Student: What is the target, and where does the binder sit?

Tutor: It is a HicA family toxin from a type II toxin-antitoxin system of Sphingobacterium, possibly just one domain. The modelled site is a helical surface and its neighbouring loops, including both chain ends.

Student: Here is the target: MISFTQYNLDKIESLFNDLGYKVRYEKGNFKTGACVIQNSKVIVVNRFSNLEIKILSLIQLLKDFDLEKGQLDEKQHIFFKSLIKITV

And the starting nanobody: QVQLVESGGGLVQAGGSLRLSCAASGSISSINRMGWYRQAPGKQRELVATITSGGETIYADSVKGRFTISRDNAKNTVYLQMNSLKPEDTAVYYCRHLQLVNKQIDDYWGQGTQVTVSS

Structure prediction before any mutation:
């Protein structure tokens, strides 16, 4: 179980960067959380969401990812597996 | 929409106990996390404890061993048993309900209940 800290948010951002995605924090018109901009490999996170919402929203997006073999190194793959088990 | 009703706050002497309750009503998702946060005057709101619908718990270090969070899923109600209370536990305690609906996370807060621990 990860804690809802800035350190863990940074690790999750790094994981998305390794998957080829940019994470941007924007003042948005979406209700909560985060979304993927189609075909751009950009993830937009609501800048004003609290830390728990930011982390949980990114984890929900990550659960929809279809990882290819070798796309992540062993450490990142273990981290990915630990994240996708987390529920709201 | 979700409504939260908190109860159980009050004034207690140090070393005493209180039990907080928070009932959620309305459009409740089966995938949710409920819990308690607190805010003392002049301080930031901080996590106390949370529990998922599956029973997974997180506690702040300052309350471990003294506070116990539990829930009754049939009633959508979360409880916080607070034992061995200290003056430092004095704060407004807020119930929080997070739920997953159509891949979106909805966040609801209660109005808060005052807990005052006298020495």

Tutor: Numbering is sequential along each chain, with no antibody scheme. All structures and outcomes here are computed, not measured. Each mutant is compared with the baseline, the best design so far. Substituted residues are the nanobody's, and the partners they touch are the target's.

Student: In CDR3, Lys103 forms a salt bridge with Asp64, and Ile105 rests on Ile53, Leu56, Ser57 and Val88. What about glycine in place of Lys103 and leucine in place of Ile105?

Tutor: That is a predicted loss. No reliable pose emerges, so new contacts are unknown. Glycine cannot keep the salt bridge, and leucine may fit differently.

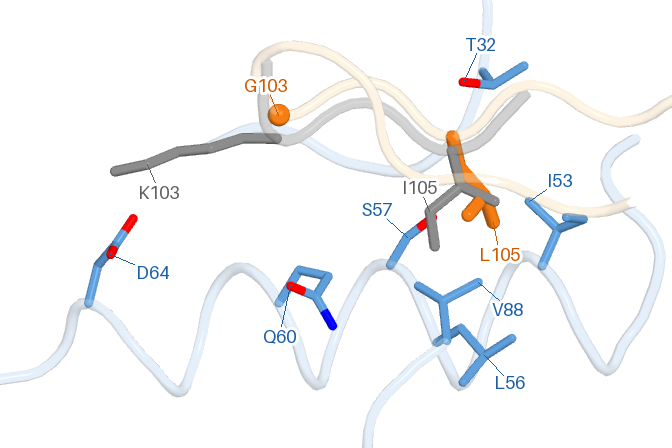
Glycine 103 and leucine 105 overlaid on the baseline pose near target Asp64 and Leu56, with old side chains gray, new ones orange and target residues blue. Dashes in these pictures mark polar contacts in a single prediction; the text follows the consensus of the predictions, so the two can differ.

Student: Arg33 in CDR1 touches Val88 and hydrogen-bonds to Thr87's backbone. Glu56 in CDR2 touches Met1, and Arg96 in CDR3 engages Asn50 and Glu52. Suppose asparagine goes in place of Arg33, threonine in place of Glu56 and glutamine in place of Arg96?

Tutor: The mutant is less likely to bind, by the model, and its placement is uncertain. Removing two positive charges near the target's acidic Glu52 may be costly.

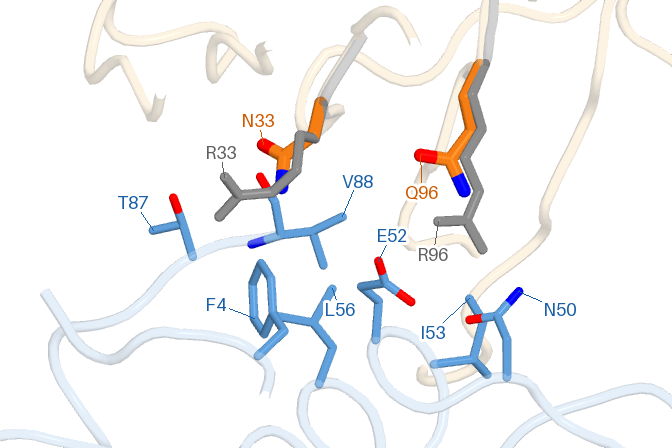
Asparagine 33 and glutamine 96 overlaid on the baseline pose near target Glu52 and Thr87.

Student: And in CDR3, tryptophan in place of Leu100, which meets Gln60 and Val88, with serine in place of Gln104, which grazes Thr32?

Tutor: It is inferior by the score, without a dependable pose. Tryptophan may be too bulky there.

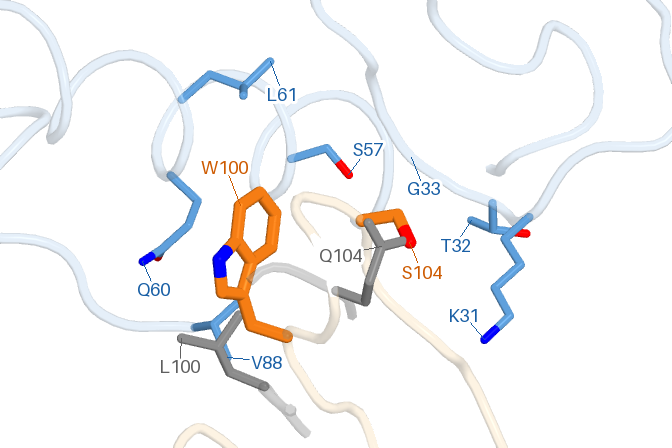
Tryptophan 100 and serine 104 near target Gln60, Val88 and Thr32.

Student: What about lysine in place of both hydrogen-bonding arginines, Arg33 and Arg96, plus leucine in place of Ile105 against the helix?

Tutor: These conservative substitutions are expected to hurt, and the model cannot settle on a complex. Charge is preserved, so arginine's broader hydrogen bonding or isoleucine's shape may matter.

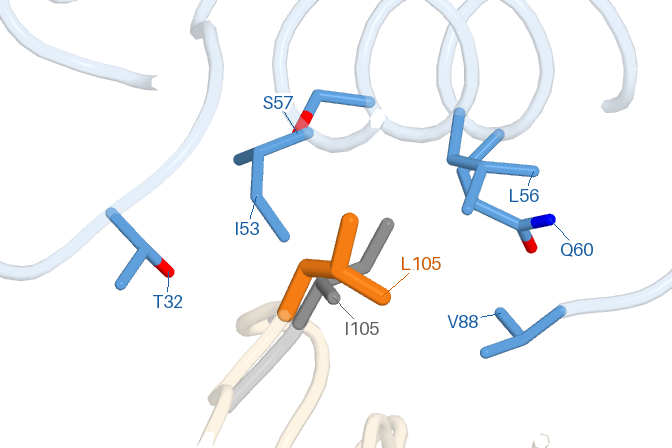
Leucine 105 overlaid on the baseline pose near target Ile53, Leu56 and Ser57.

Student: Take leucine in place of Arg33 by Thr87, aspartate in place of Leu98 on Ile53, and asparagine in place of Gln99, which brushes Val88.

Tutor: A predicted loss follows, with no trustworthy pose. Leucine's side chain cannot hydrogen-bond, and aspartate probably puts charge against a greasy surface.

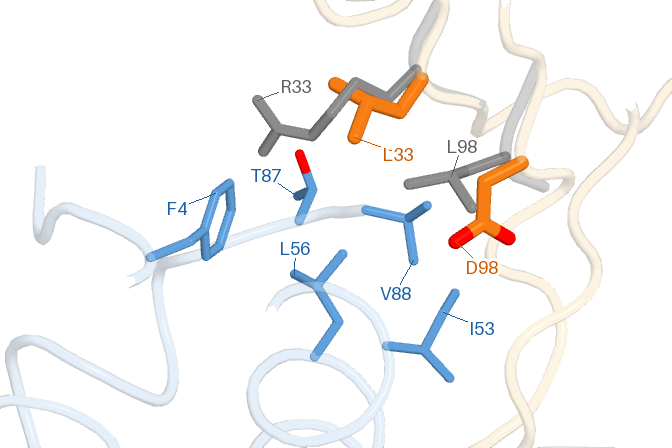
Leucine 33 and aspartate 98 overlaid on the baseline pose near target Thr87 and Ile53.

Student: In CDR2, Thr52 skims Thr87 and Val88, while Glu56 lies on Met1. How about isoleucine in place of Thr52 and tyrosine in place of Glu56?

Tutor: By the score, the pair is inferior. The pose is unresolved, and the old contacts offer little explanation.

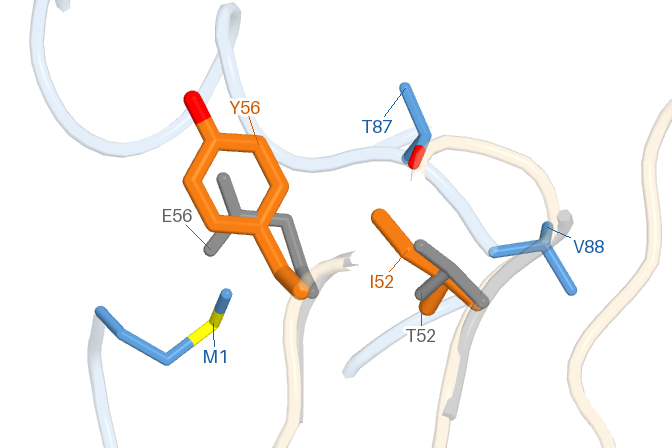
Isoleucine 52 and tyrosine 56 overlaid on the baseline pose near target Met1 and Thr87.

Student: Asn32, Thr52 and Gln104 only graze the target, the first two around Val88. What if tyrosine goes in place of Asn32 and Gln104, and isoleucine in place of Thr52?

Tutor: That is expected to hurt, and no convincing complex forms in the model. The added bulk may crowd the rim.

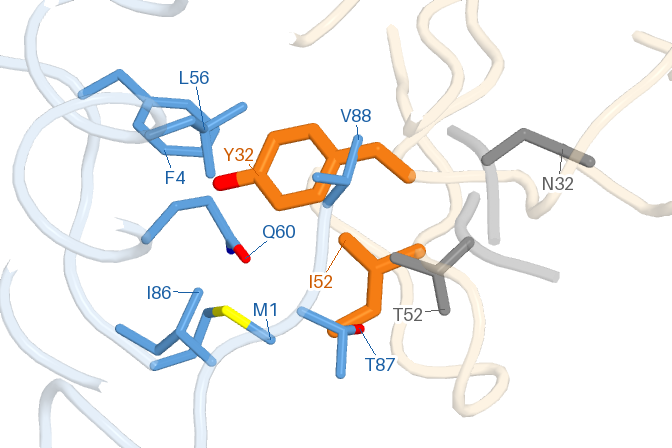
Tyrosine 32 and isoleucine 52 overlaid on the baseline pose near target Thr87 and Val88.

Student: And asparagine in place of Ile31, a CDR1 residue just reaching Val88, with aspartate in place of Glu56 on Met1?

Tutor: The prediction is essentially unchanged, so the baseline stays. Asn31 touches Val88 and hydrogen-bonds to its backbone, while the shorter Asp56 loses Met1. The effects may cancel.

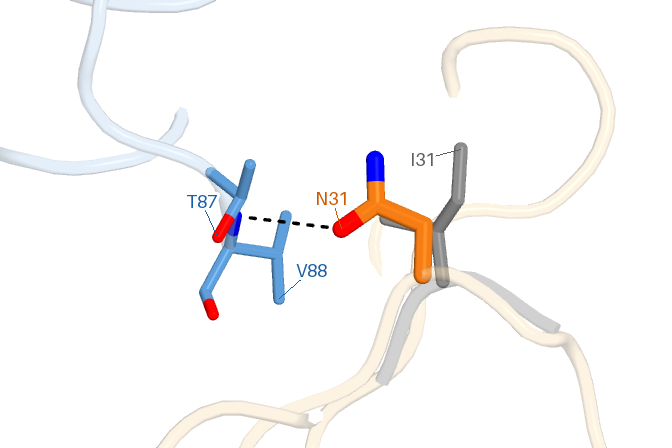
Asparagine 31 beside target Thr87 and Val88.

Student: What about arginine in place of Glu56, Met1's partner, and tyrosine in place of Leu98, Ile53's partner?

Tutor: By the model, this mutant is less likely to bind, and it has no clear pose. Either the charge reversal or the larger ring could be responsible.

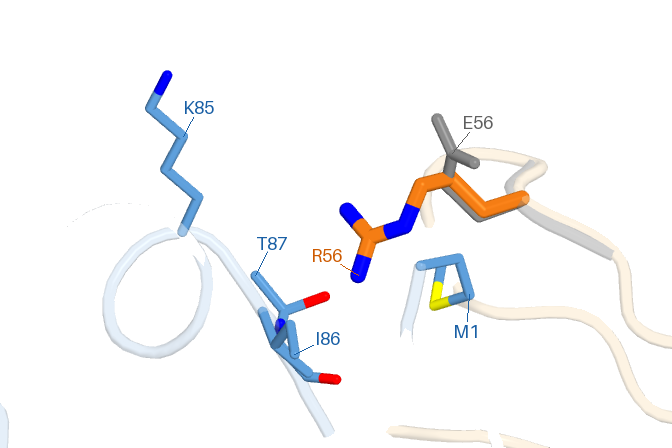
Arginine 56 overlaid on the baseline pose near target Met1 and Lys85.

Student: Consider valine in place of Ile58, which sits on Phe4 from CDR2, and tyrosine in place of Ile105 against the helix and Val88.

Tutor: That is a predicted gain and becomes the baseline. Tyr105 lies against Leu56, Ser57, Gln60 and Thr87, hydrogen-bonding to Gln60 and Thr87's backbone, while Val58 leaves Phe4. The nanobody's Arg33 shifts its backbone bond to Val88, and its Tyr37 and Arg96 lose hydrogen bonds. A ring with a polar tip plausibly suits this mixed surface, though its effect isn't isolated.

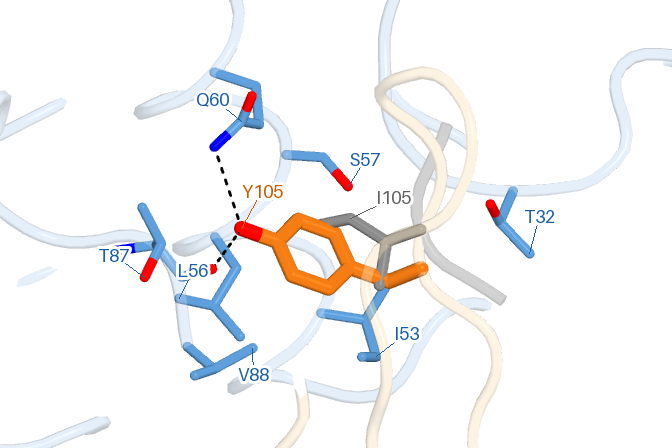
Tyrosine 105 among target Leu56, Ser57, Gln60 and Thr87.

Student: Leu98 now only brushes the helix, and Asp107 touches Ile53 and hydrogen-bonds to Asn50. What of phenylalanine in place of Leu98, glutamate in place of Asp107 and histidine in place of the doubly bonded Tyr105?

Tutor: The predicted loss is large, leaving no credible pose. Histidine may fall short of tyrosine's partners, while the other two add bulk near the helix.

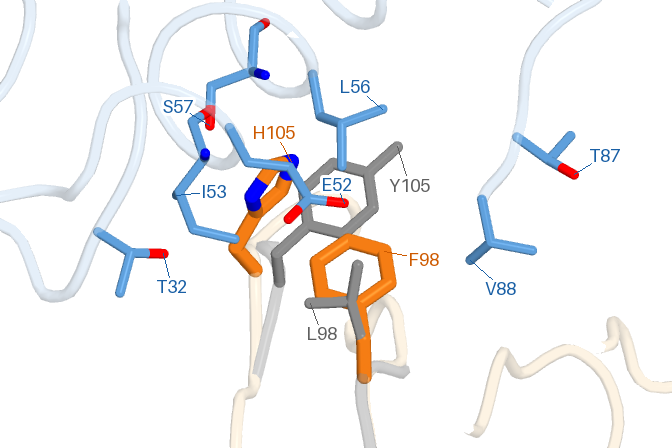
Histidine 105 and phenylalanine 98 overlaid on the baseline pose near target Ile53 and Leu56.

Student: How about valine in place of Gly54, which has no lasting contact, and isoleucine in place of Tyr105, bonded to Gln60 and Thr87?

Tutor: The mutant is inferior by the score. Ile105 covers Ile53, Leu56 and Ser57 without those hydrogen bonds, and Val54 reaches nothing. The lost bonds may matter in this setting, or valine may strain CDR2.

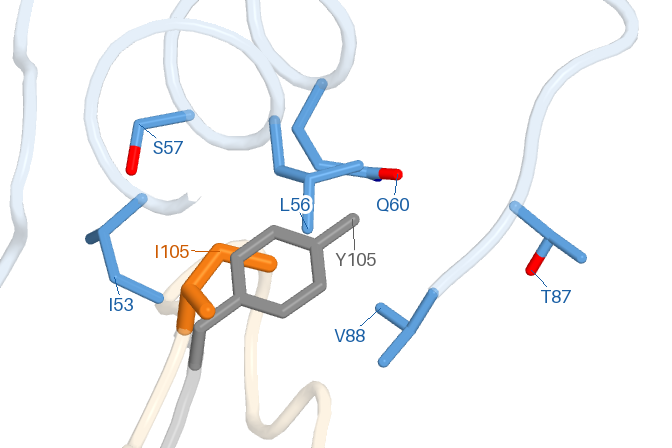
Isoleucine 105 against target Ile53, Leu56 and Ser57.

Student: Ile31 now rests on Val88, and Arg33 engages Glu52 and Val88. Suppose valine goes in place of Ile31, alanine in place of Arg33 and valine in place of Asp107, Asn50's partner?

Tutor: It is far less likely to bind, by the model, with no reliable placement. I suspect losing Arg33's salt bridge and backbone bond, but all three could contribute.

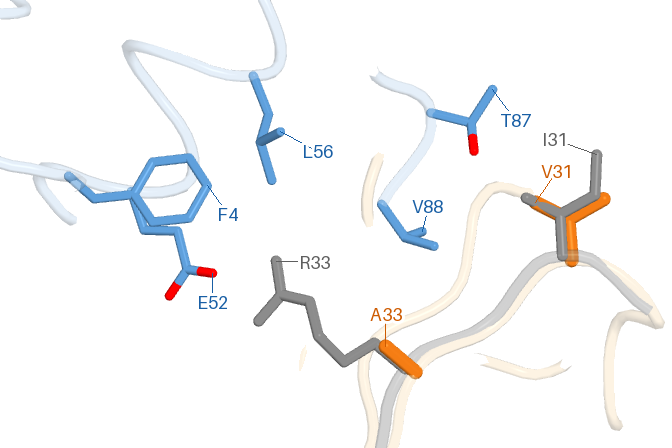
Alanine 33 and valine 31 overlaid on the baseline pose near target Glu52 and Val88.

Student: And serine in place of Ile31 on Val88, threonine in place of Leu100 on Gln60, and valine in place of Tyr105 on the helix?

Tutor: They are expected to hurt. Ser31 hardly reaches Val88, Thr100 keeps Gln60, and Val105 touches Ile53, Leu56 and Ser57 without hydrogen bonds. The nanobody's Asp107 also releases Asn50. Smaller side chains probably cover the site less well.

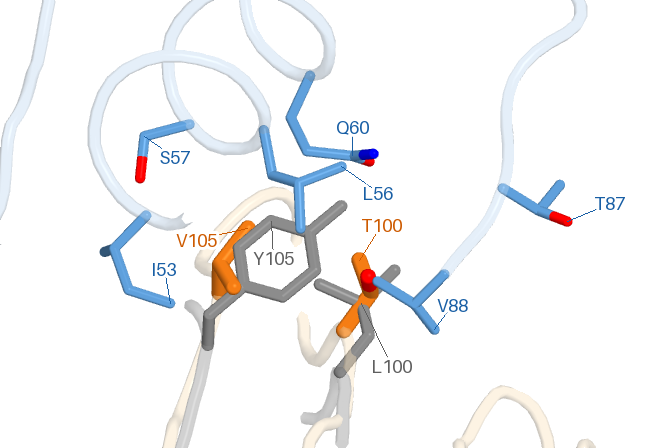
Valine 105 and threonine 100 near target Leu56 and Gln60.

Student: What about isoleucine in place of Gln99, currently without a steady partner, isoleucine in place of Tyr105, bonded to Gln60 and Thr87, and alanine in place of Asp107, bonded to Asn50?

Tutor: This mutant is superior by the score and takes over as baseline. Ile105 meets Leu56 and Val88, and its backbone hydrogen-bonds to the target's Lys31. Arg33 gives up Glu52, gains Leu56 and bonds to Thr87's backbone again. Neither Ile99 nor Ala107 holds a contact, so they may act by reshaping CDR3. Since the same reversion to isoleucine accompanied a loss earlier, context seems important.

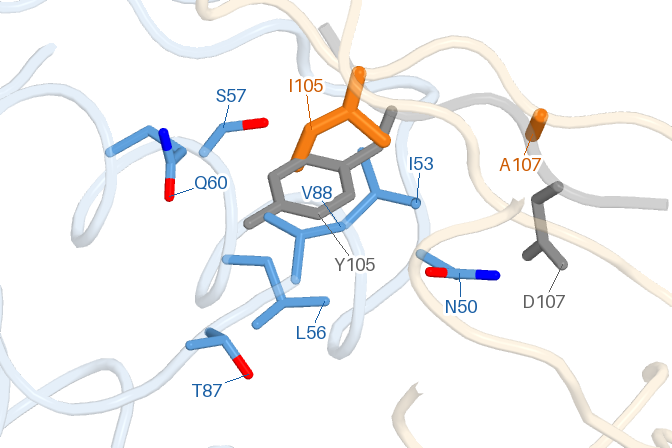
Isoleucine 105 and alanine 107 with target Asn50, Leu56 and Val88.

Student: And valine in place of Ile31, now out of contact, with leucine in place of Val58, which is back on Phe4?

Tutor: The result is a predicted gain, and both are kept. Val31 stays clear, while Leu58 lies against Met1 and Ser3. Its longer reach may suit the target's N-terminus, though it wasn't tested alone.

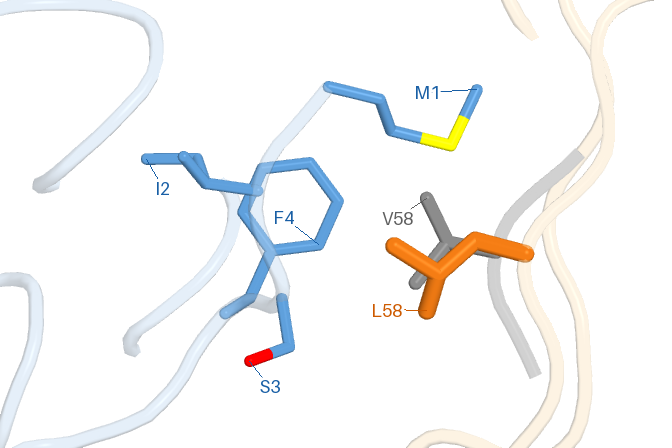
Leucine 58 beside target Met1, Ser3 and Phe4.

Student: Which design is best overall?

Tutor: That last mutant: QVQLVESGGGLVQAGGSLRLSCAASGSISSVNRMGWYRQAPGKQRELVATITSGGETLYADSVKGRFTISRDNAKNTVYLQMNSLKPEDTAVYYCRHLILVNKQIDAYWGQGTQVTVSS

It differs from the start at Val31, Leu58, Ile99 and Ala107. By the model, it is far more likely to bind, and its interface is confidently placed.

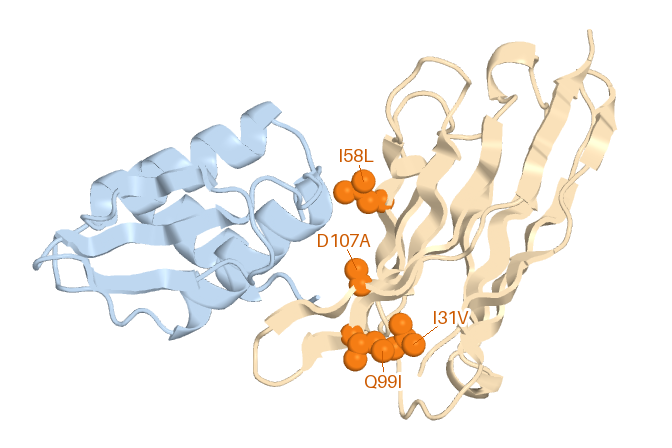
The final complex, with the target pale blue, the nanobody pale orange and side chains differing from the start as orange spheres.

Student: So what does this target want?

Tutor: The predictions favor aliphatic side chains at nanobody positions 98, 100 and 105, covering the target's Ile53, Leu56 and Val88, with tyrosine also workable at 105. Leucine at 58 suits the N-terminus, and alanine at 107 is compatible.

Around that core they favor matched polar partners. The nanobody's Arg33 meets Thr87's backbone, Arg96 and Tyr37 meet Glu52, Lys103 meets Asp64, and Asp106 meets Lys31.

They argue against replacing Arg33 or Arg96, putting charge or rings at 98, and adding bulk at 52 or 100. Every mutant carried several substitutions, so these preferences remain inferences.